Designing a minibinder against an HTH arsR-type domain-containing protein

An arginine stands at the edge of a largely hydrophobic, helical site on the target, an HTH arsR-type domain-containing protein. A 69-residue minibinder meets this site with two helices. All structures and binding effects described here are computed, and none has been measured.

Target sequence: MPEKEKEDRMYELLADLCKMLSNPKRLEIIENLSGEEKSVSELVSEVGIRQANLSQHLAELRKRGLVETRKEGAKVYYRIANPKIVQACDLVREVLLERLSEKENLIKG

Starting binder: NSVSESESESEEERELRRRAARFISAAFSRLEERLAASGAELSAEELLERYFEEGMAALALFLIREAAQ

A model of the two together, with the target as the first chain:
């Protein structure tokens, strides 16, 4: 009984994470954070969207525990909370690129 | 120091990754069949977004099924 309820909760959490990670701008943010933590101003510069939009995306990611903050003086830095999220995005990207490369080779060959 | 201290991936983890990749690839095949049958005309960017969305959903489903075993 309790294990069934834990499974249902796990499915809900995974479905929400899947939907969250399917947004192109959130994926860019995650990729930019994959190697190191960054401030809001650094992310604005690298992702190329308005700060209000970036802050909203970061808030959604933080609410779900996908990113964390660290304060250093007056600056707030963001970092990936769990590197497995980056690994998941990278795996899907790798499979997609491999599939597109295979099609390109067949067309050219 | 310059020596790698990251843990190496186990054979079980590599096999799980390969299974996940196959599951994702199968989902891409089904997406392509649906798009071909529909006759939809998508821009290259729209198509890539559909692929990535499909792949992320497939991975999430794969992980849910693995956790249920």
């Amino acid at each position: 009984m309790p294990e069934k309820e834990k499974e249902d909760r796990m499915y809900e959490l995974l479905a929400d994470l899947c939907k969250m990670l399917s947004n192109p701008k959130r994926l860019e943010i995650i990729e930019n954070l994959s190697g190191e933590e960054k401030s809001v101003s650094e992310l604005v510069s690298e992702v190329g969207i308005r700060q209000a939009n970036l802050s909203q995306h970061l808030a959604e990611l933080r609410k779900r525990g996908l990113v964390e903050t660290r304060k250093e003086g007056a600056k707030v830095y963001y970092r990936i909370a769990n590197p497995k999220i980056v690994q998941a995005c990278d795996l899907v990207r790798e499979v997609l690129l491999e599939r597109l490369s295979e099609k390109e080779n067949l067309i050219k060959g | 120091n310059s020596v790698s201290e990251s843990e190496s991936e186990s054979e079980e983890e590599r096999e799980l990754r390969r299974r996940a990749a196959r599951f994702i690839s199968a989902a891409f095949s089904r997406l392509e069949e649906r798009l071909a049958a529909s006759g939809a005309e998508l821009s290259a960017e729209e198509l890539l977004e559909r692929y990535f969305e499909e792949g992320m959903a497939a991975l999430a489903l794969f992980l849910i099924r693995e956790a249920a075993q």

The binder's first helix contacts that arginine, target Arg99, while its second covers nonpolar target residues including Leu21, Cys89 and Val92. Each variant edits the baseline, the best binder so far, and its edits are kept only if it comes out ahead.

Problem. In the first helix, binder Arg17 grazes target Leu91, binder Ser25 and Ser29 hydrogen-bond to target Arg99, and binder Glu32 forms salt bridges with target Arg99 and Lys103. What does p.Arg17Val/p.Ser25Gln/p.Ser29Lys/p.Glu32Asp do?

Solution. It comes out behind in the prediction, with no reliable placement on the target. Lysine may repel target Arg99 and aspartate may fall short of it, but neither effect is isolated.

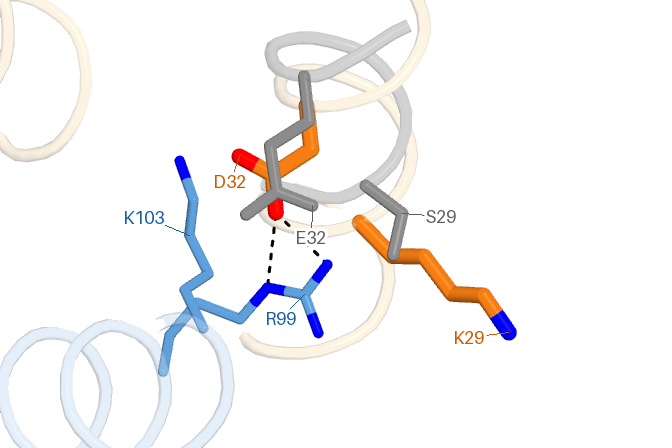
Edits p.Glu32Asp/p.Ser29Lys near target Arg99 and Lys103, with old side chains gray, new ones orange and target residues blue. In every panel, a dashed line is a polar contact in that particular model; the text counts only contacts that most of the models share.

Problem. Binder Glu53, in the second helix, lightly touches target Ser22. How does the charge reversal p.Glu53Arg fare?

Solution. It is predicted to be tolerated, leaving the baseline unchanged. Arginine makes the same marginal contact, suggesting that charge matters little here, although binder Phe52 loses touch with target Arg93.

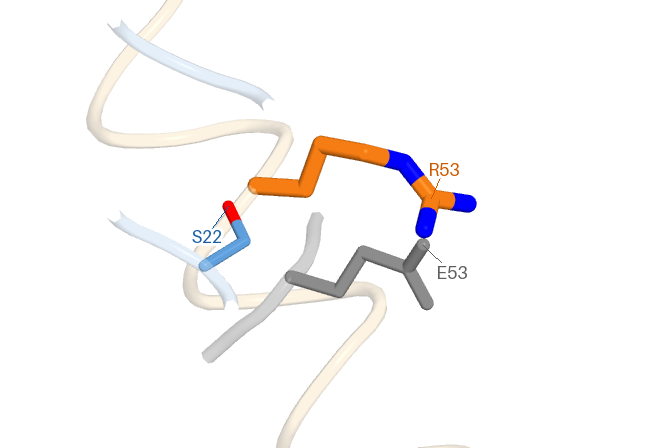
Edit p.Glu53Arg beside target Ser22.

Problem. Binder Tyr51, in the second helix, rests on target Leu96. What follows from p.Tyr51Lys?

Solution. A weaker binder is expected. Its position becomes uncertain, perhaps because the aromatic ring supports hydrophobic packing in this baseline.

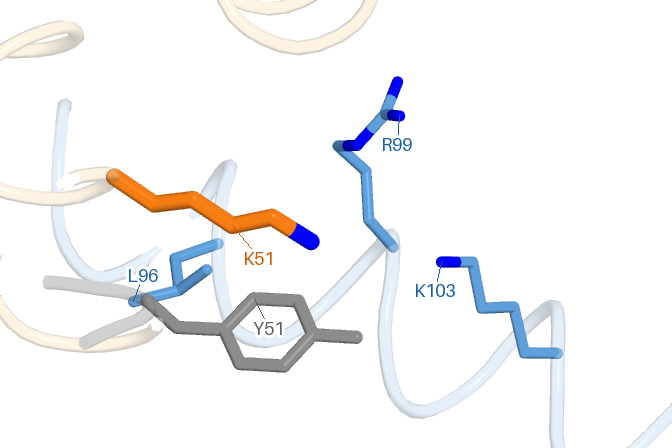
Edit p.Tyr51Lys near target Leu96, Arg99 and Lys103.

Problem. Binder Gly55, in the second helix, just reaches target Val92. What is the effect of p.Gly55Met?

Solution. The edit is predicted to be severely damaging, and no dependable complex emerges. Glycine probably permits a close approach that leaves no room for methionine.

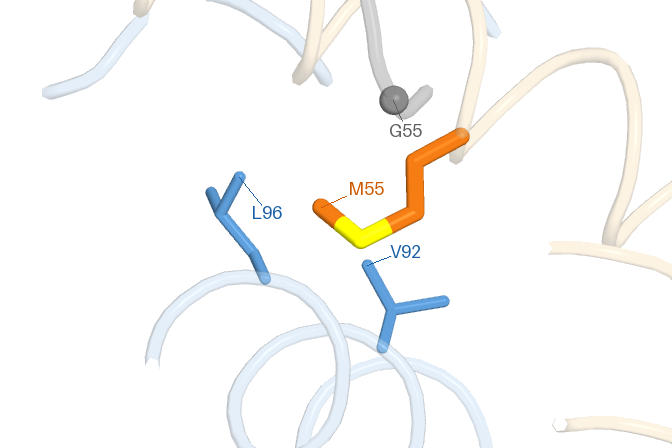
Edit p.Gly55Met with target Val92 and Leu96.

Problem. Near the binder's C-terminus, Ala68 brushes target Tyr11. How does p.Ala68Gln compare?

Solution. It comes out about level in the prediction and is not kept. Glutamine hydrogen-bonds to target Glu7, but such a peripheral bond may merely replace bonds to water.

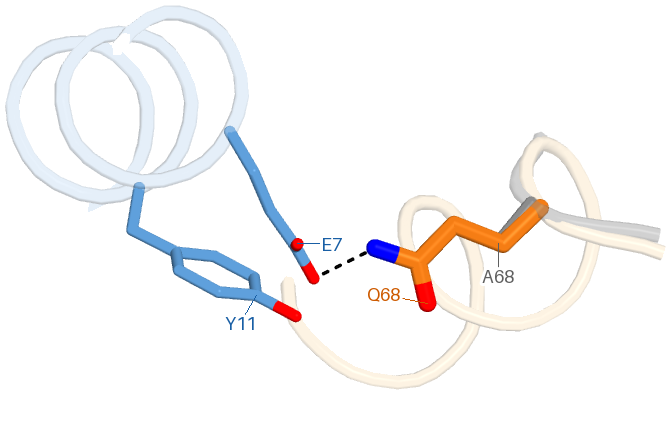
Edit p.Ala68Gln near target Glu7 and Tyr11, with the old binder overlaid on the new pose.

Problem. Binder Ala21, in the first helix, grazes target Leu91 and Val95, while binder Glu53 and Ala68 skim target Ser22 and Tyr11, respectively. What does p.Ala21Gly/p.Glu53Leu/p.Ala68Leu do?

Solution. This variant is expected to be a weaker binder, and its contacts cannot be trusted. Glycine may loosen the helix, though either leucine could contribute.

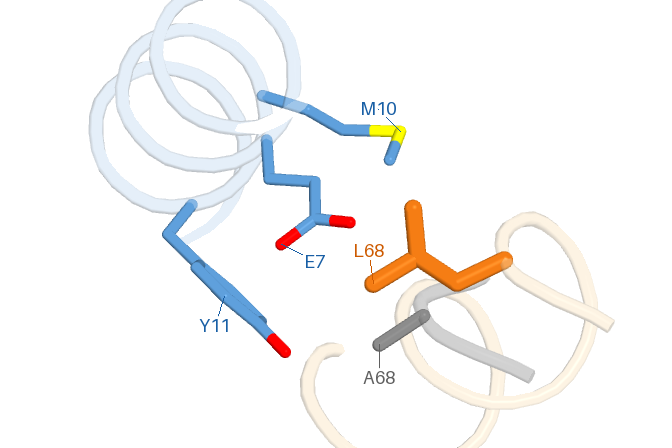
Edit p.Ala68Leu with target Glu7, Met10 and Tyr11.

Problem. Binder Ser29 hydrogen-bonds to target Arg99. What follows from p.Ser29Asp?

Solution. It comes out ahead in the prediction and becomes the baseline. Aspartate forms a salt bridge with target Arg99, and binder Glu53 settles against target Ser22. Adding charge attraction to an existing polar contact is the likely benefit.

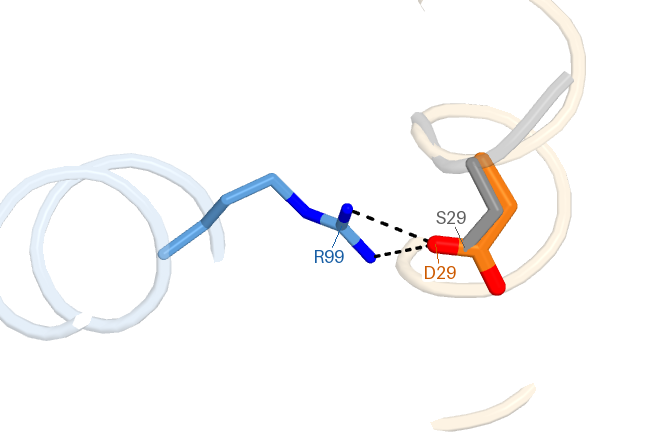
Edit p.Ser29Asp beside target Arg99.

Problem. Binder Phe28 lies against target Val95, Leu96 and Arg99, and binder Tyr51 against target Leu96. Binder Ser4, in a loop, and Ala57, in the second helix, make no lasting contact. How does p.Ser4Phe/p.Phe28Leu/p.Tyr51Lys/p.Ala57Met fare?

Solution. The combination is predicted to be advantageous, and all four edits are kept. Binder Met57 reaches target Leu14 and Cys18, binder Leu28 retains target Leu96 and Arg99, and binder Phe4 stays uninvolved. Binder Phe52 gains target Leu21 and Ser22, while binder Ile64 loses target Tyr11. Binder Lys51, previously unfavorable alone, touches target Leu96 but sits near the like charge of target Lys103. New methionine packing may outweigh that cost, or changed neighbors may accommodate lysine.

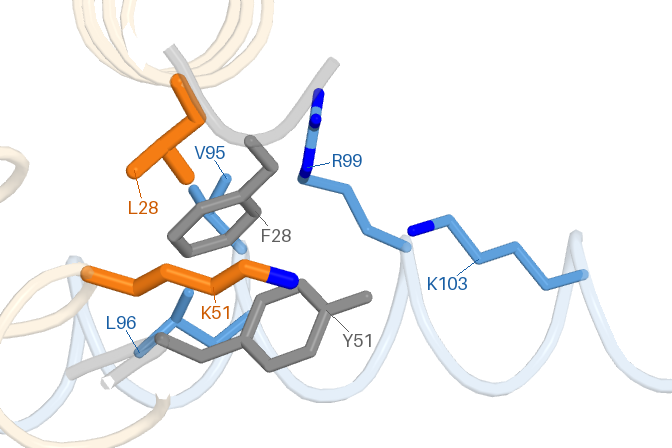
Edits p.Phe28Leu/p.Tyr51Lys with target Val95, Leu96, Arg99 and Lys103.

Problem. Binder Ser25 hydrogen-bonds to target Arg99, partly through backbone atoms. What does p.Ser25Asn change?

Solution. It is predicted to be tolerated, without gain, so serine stays. Asparagine preserves the bonding, which probably explains the tie, though binder Ala60 loses its packing against target Leu14.

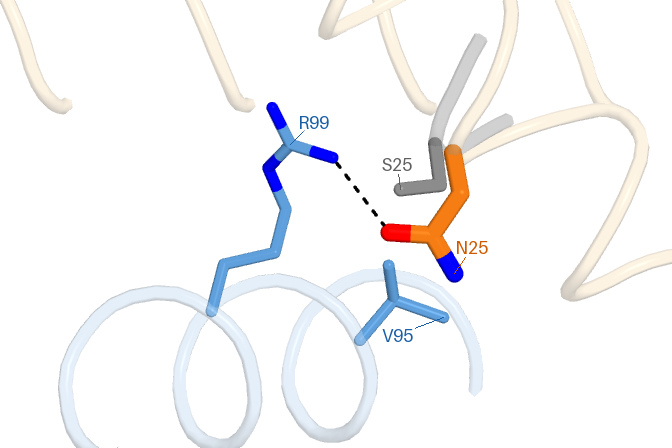
Edit p.Ser25Asn near target Val95 and Arg99.

Problem. Binder Asp29 pairs with target Arg99, and binder Glu49 leans on target Pro24. Binder Phe52 nestles among target Leu21, Ser22, Leu27, Cys89, Val92 and Leu96. What is the effect of p.Asp29Asn/p.Glu49Phe/p.Phe52Val?

Solution. The variant comes out far behind in the prediction and lacks a settled pose. Valine probably underfills the hydrophobic pocket while asparagine gives up the charge pairing, but their shares are unknown.

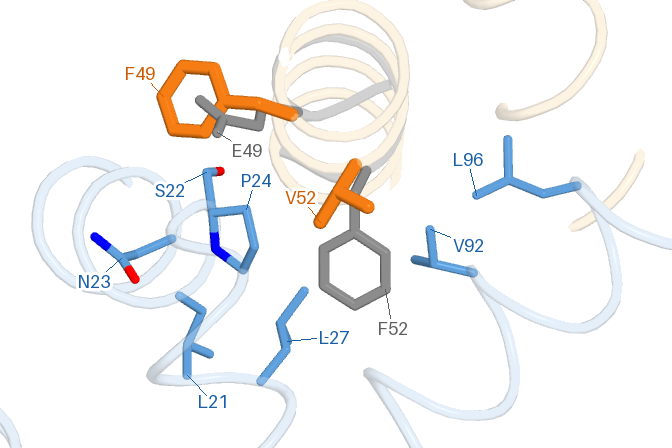
Edits p.Phe52Val/p.Glu49Phe with target residues including Leu21, Pro24, Leu27 and Val92.

Problem. Binder Ala21 and Leu48 brush target Val95 and Leu96, respectively, and binder Glu49 meets target Pro24. How does p.Ala21Leu/p.Leu48Val/p.Glu49Asn compare?

Solution. A much weaker binder is expected, with no credible docking. The modest contacts at stake do not explain so large a loss, though valine and asparagine both favor helices less than the residues they replace.

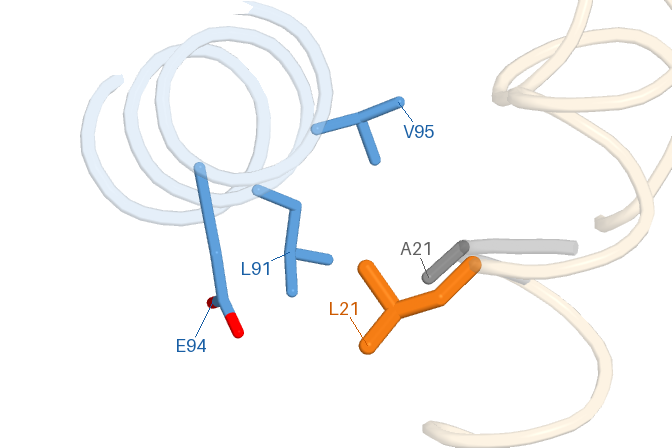
Edit p.Ala21Leu near target Leu91, Glu94 and Val95.

Problem. Binder Glu32 pairs with target Arg99 and Lys103, binder Glu45 has no regular partner, and binder Met57 covers target Leu14 and Cys18. What does p.Glu32Gln/p.Glu45Trp/p.Met57Leu do?

Solution. It is predicted to be damaging. Glutamine loses the salt bridges, leucine retains only target Cys18, and tryptophan picks up target Pro24. The lost charge and reach apparently outweigh the new packing.

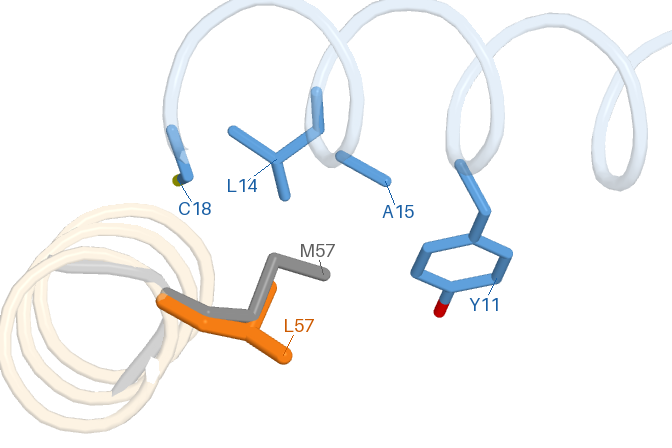
Edit p.Met57Leu with target Tyr11, Leu14, Ala15 and Cys18.

Problem. Binder Asp29 and Glu32 engage target Arg99, binder Lys51 touches target Leu96, and binder Phe52 fills the pocket beside target Leu27. What follows from p.Asp29Val/p.Glu32Leu/p.Lys51Met/p.Phe52Arg?

Solution. In the prediction it comes out far behind, and its placement is unresolved. Removing both acids while putting a charge into a nonpolar pocket is a plausible cause.

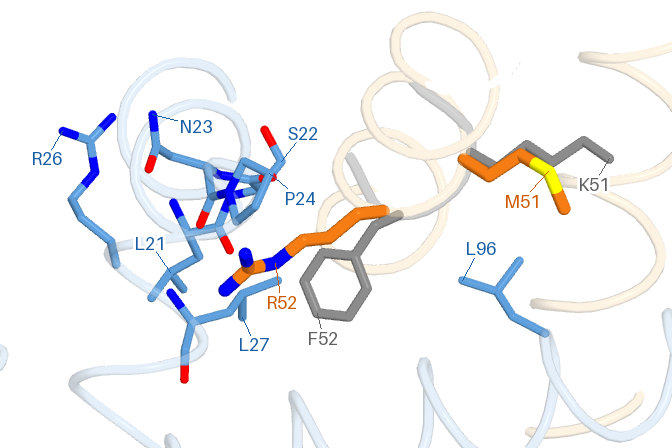
Edits p.Phe52Arg/p.Lys51Met near target Leu21, Arg26, Leu27 and Leu96, with the variant overlaid on the baseline's pose.

Problem. Binder Arg17 lies along target Leu91, and binder Leu48 skims target Leu96. Binder Met56 sits among target Cys18, Ala88, Cys89 and Val92. How does p.Arg17Glu/p.Leu48Gly/p.Met56Glu fare?

Solution. These edits are predicted to be highly damaging, leaving no trustworthy interface. Burying glutamate in methionine's place is probably costly, and glycine may also destabilize the second helix.

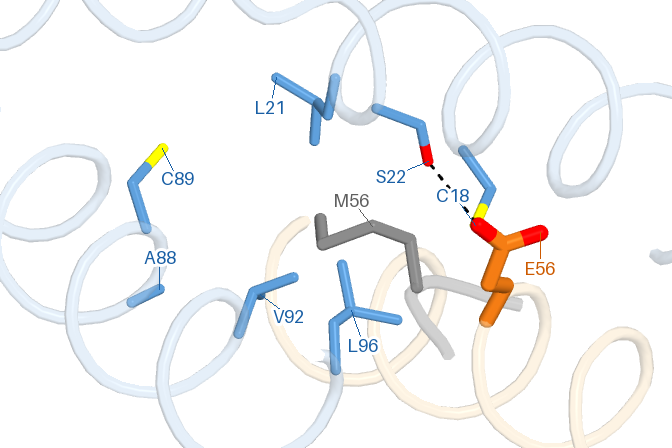
Edit p.Met56Glu with target residues including Cys18, Ala88, Cys89 and Val92.

Problem. Binder Ala21 grazes target Val95, while binder Ala60 and Leu61 rest on target Leu14 and Tyr11, respectively. What is the effect of p.Ala21Arg/p.Ala60Gly/p.Leu61Ile?

Solution. The variant is expected to be a stronger binder and becomes the baseline. Arginine stretches across target Leu91 and Val95 and forms salt bridges with target Glu94 and Glu98. Glycine scarcely reaches target Leu14, while isoleucine keeps target Tyr11, which binder Ile64 also regains. Arginine's nonpolar stem and charged tip seem the likeliest benefit, though the edits arrive together.

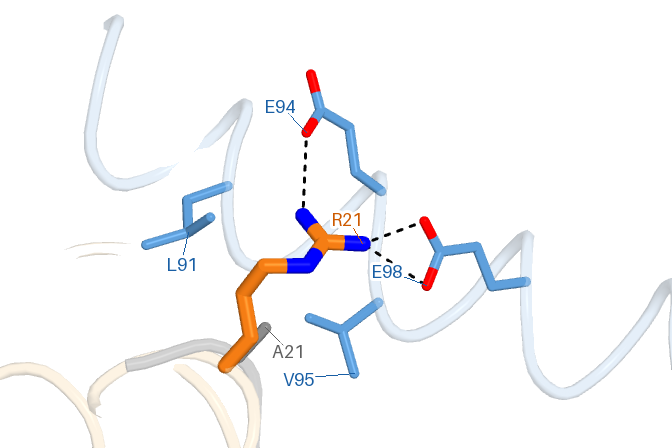
Edit p.Ala21Arg near target Leu91, Glu94, Val95 and Glu98.

Problem. Binder Ser8, in a loop, has no lasting contact, binder Gly60 brushes target Leu14, and binder Ile61 meets target Tyr11. What does p.Ser8Gly/p.Gly60Ala/p.Ile61Glu do?

Solution. It comes out behind in the prediction. Alanine restores packing against target Leu14 and the loop glycine stays uninvolved, but glutamate leaves target Tyr11. Losing that hydrophobic contact may be the main cost.

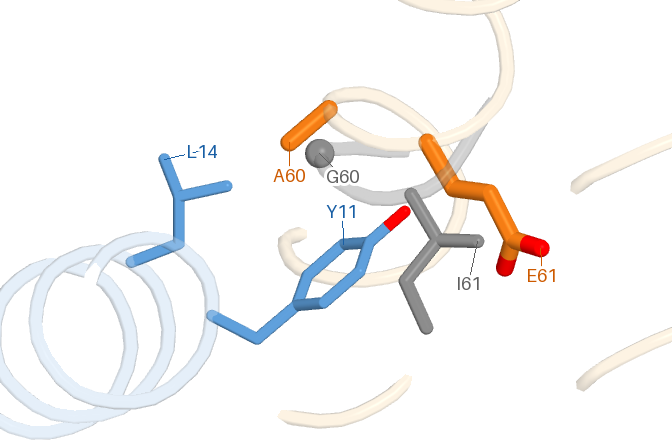
Edits p.Gly60Ala/p.Ile61Glu beside target Tyr11 and Leu14.

Problem. Binder Arg21 covers target Leu91 and Val95 and pairs with target Glu94 and Glu98. How does p.Arg21Leu compare?

Solution. A weaker binder is expected. Leucine keeps the hydrophobic contacts without the salt bridges, so this single edit suggests that arginine's charge contributes.

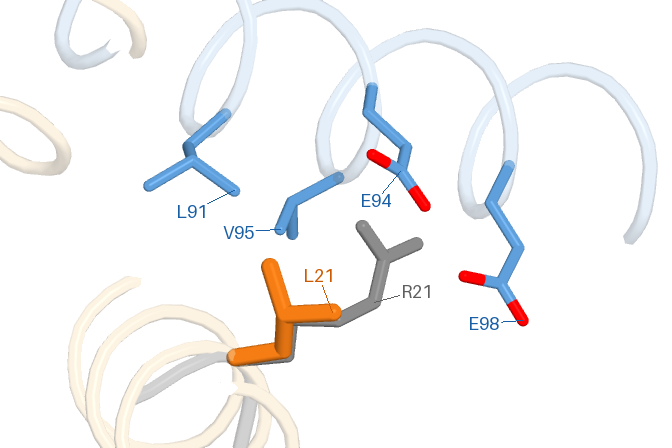
Edit p.Arg21Leu with target Leu91, Glu94, Val95 and Glu98.

Problem. Binder Glu49, in the second helix, leans on target Pro24. What follows from p.Glu49Asp?

Solution. The edit is predicted to be damaging. Aspartate only grazes target Ser22 and Pro24. Since charge is unchanged, shorter reach or a lower preference for helices is probably responsible.

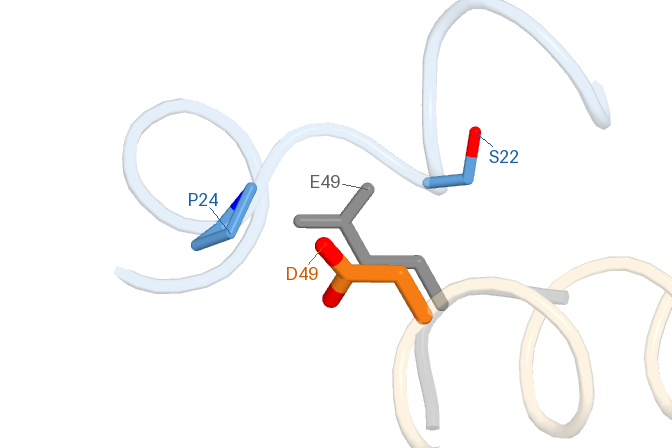
Edit p.Glu49Asp beside target Ser22 and Pro24.

The best design overall carries p.Ser4Phe/p.Ala21Arg/p.Phe28Leu/p.Ser29Asp/p.Tyr51Lys/p.Ala57Met/p.Ala60Gly/p.Leu61Ile. It comes out far ahead of the start in the prediction, with a confidently modelled interface.

Final binder: NSVFESESESEEERELRRRARRFISAALDRLEERLAASGAELSAEELLERKFEEGMMALGIFLIREAAQ

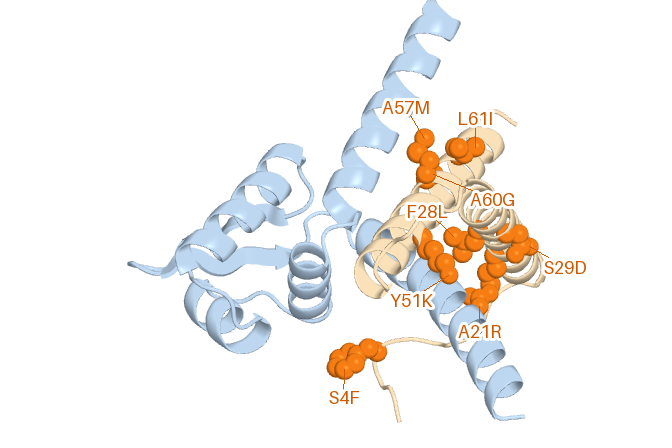
The final complex, with the target pale blue, the binder pale orange and side chains that differ from the start as orange spheres.

The predictions favor a hydrophobic center on the binder's second helix. Large nonpolar side chains, binder Phe52, Met56 and Leu59, surround target Val92, and binder Gly55 appears to leave needed room. Binder Met57 extends the packing to target Leu14 and Cys18, and binder Ile61 and Ile64 carry it to target Tyr11. Beside target Pro24, binder position 49 prefers glutamate to aspartate.

On the first helix, the predictions favor complementary charges flanking nonpolar binder Ile24 and Leu28. Binder Arg21 faces target Glu94 and Glu98, while binder Asp29, Glu32 and a small hydrogen-bonding residue at position 25 engage target Arg99. They argue against bulk at binder position 55 and, less directly because the edits are grouped, against shrinking position 52, charging positions 52, 56 or 61, or removing the acids facing target Arg99.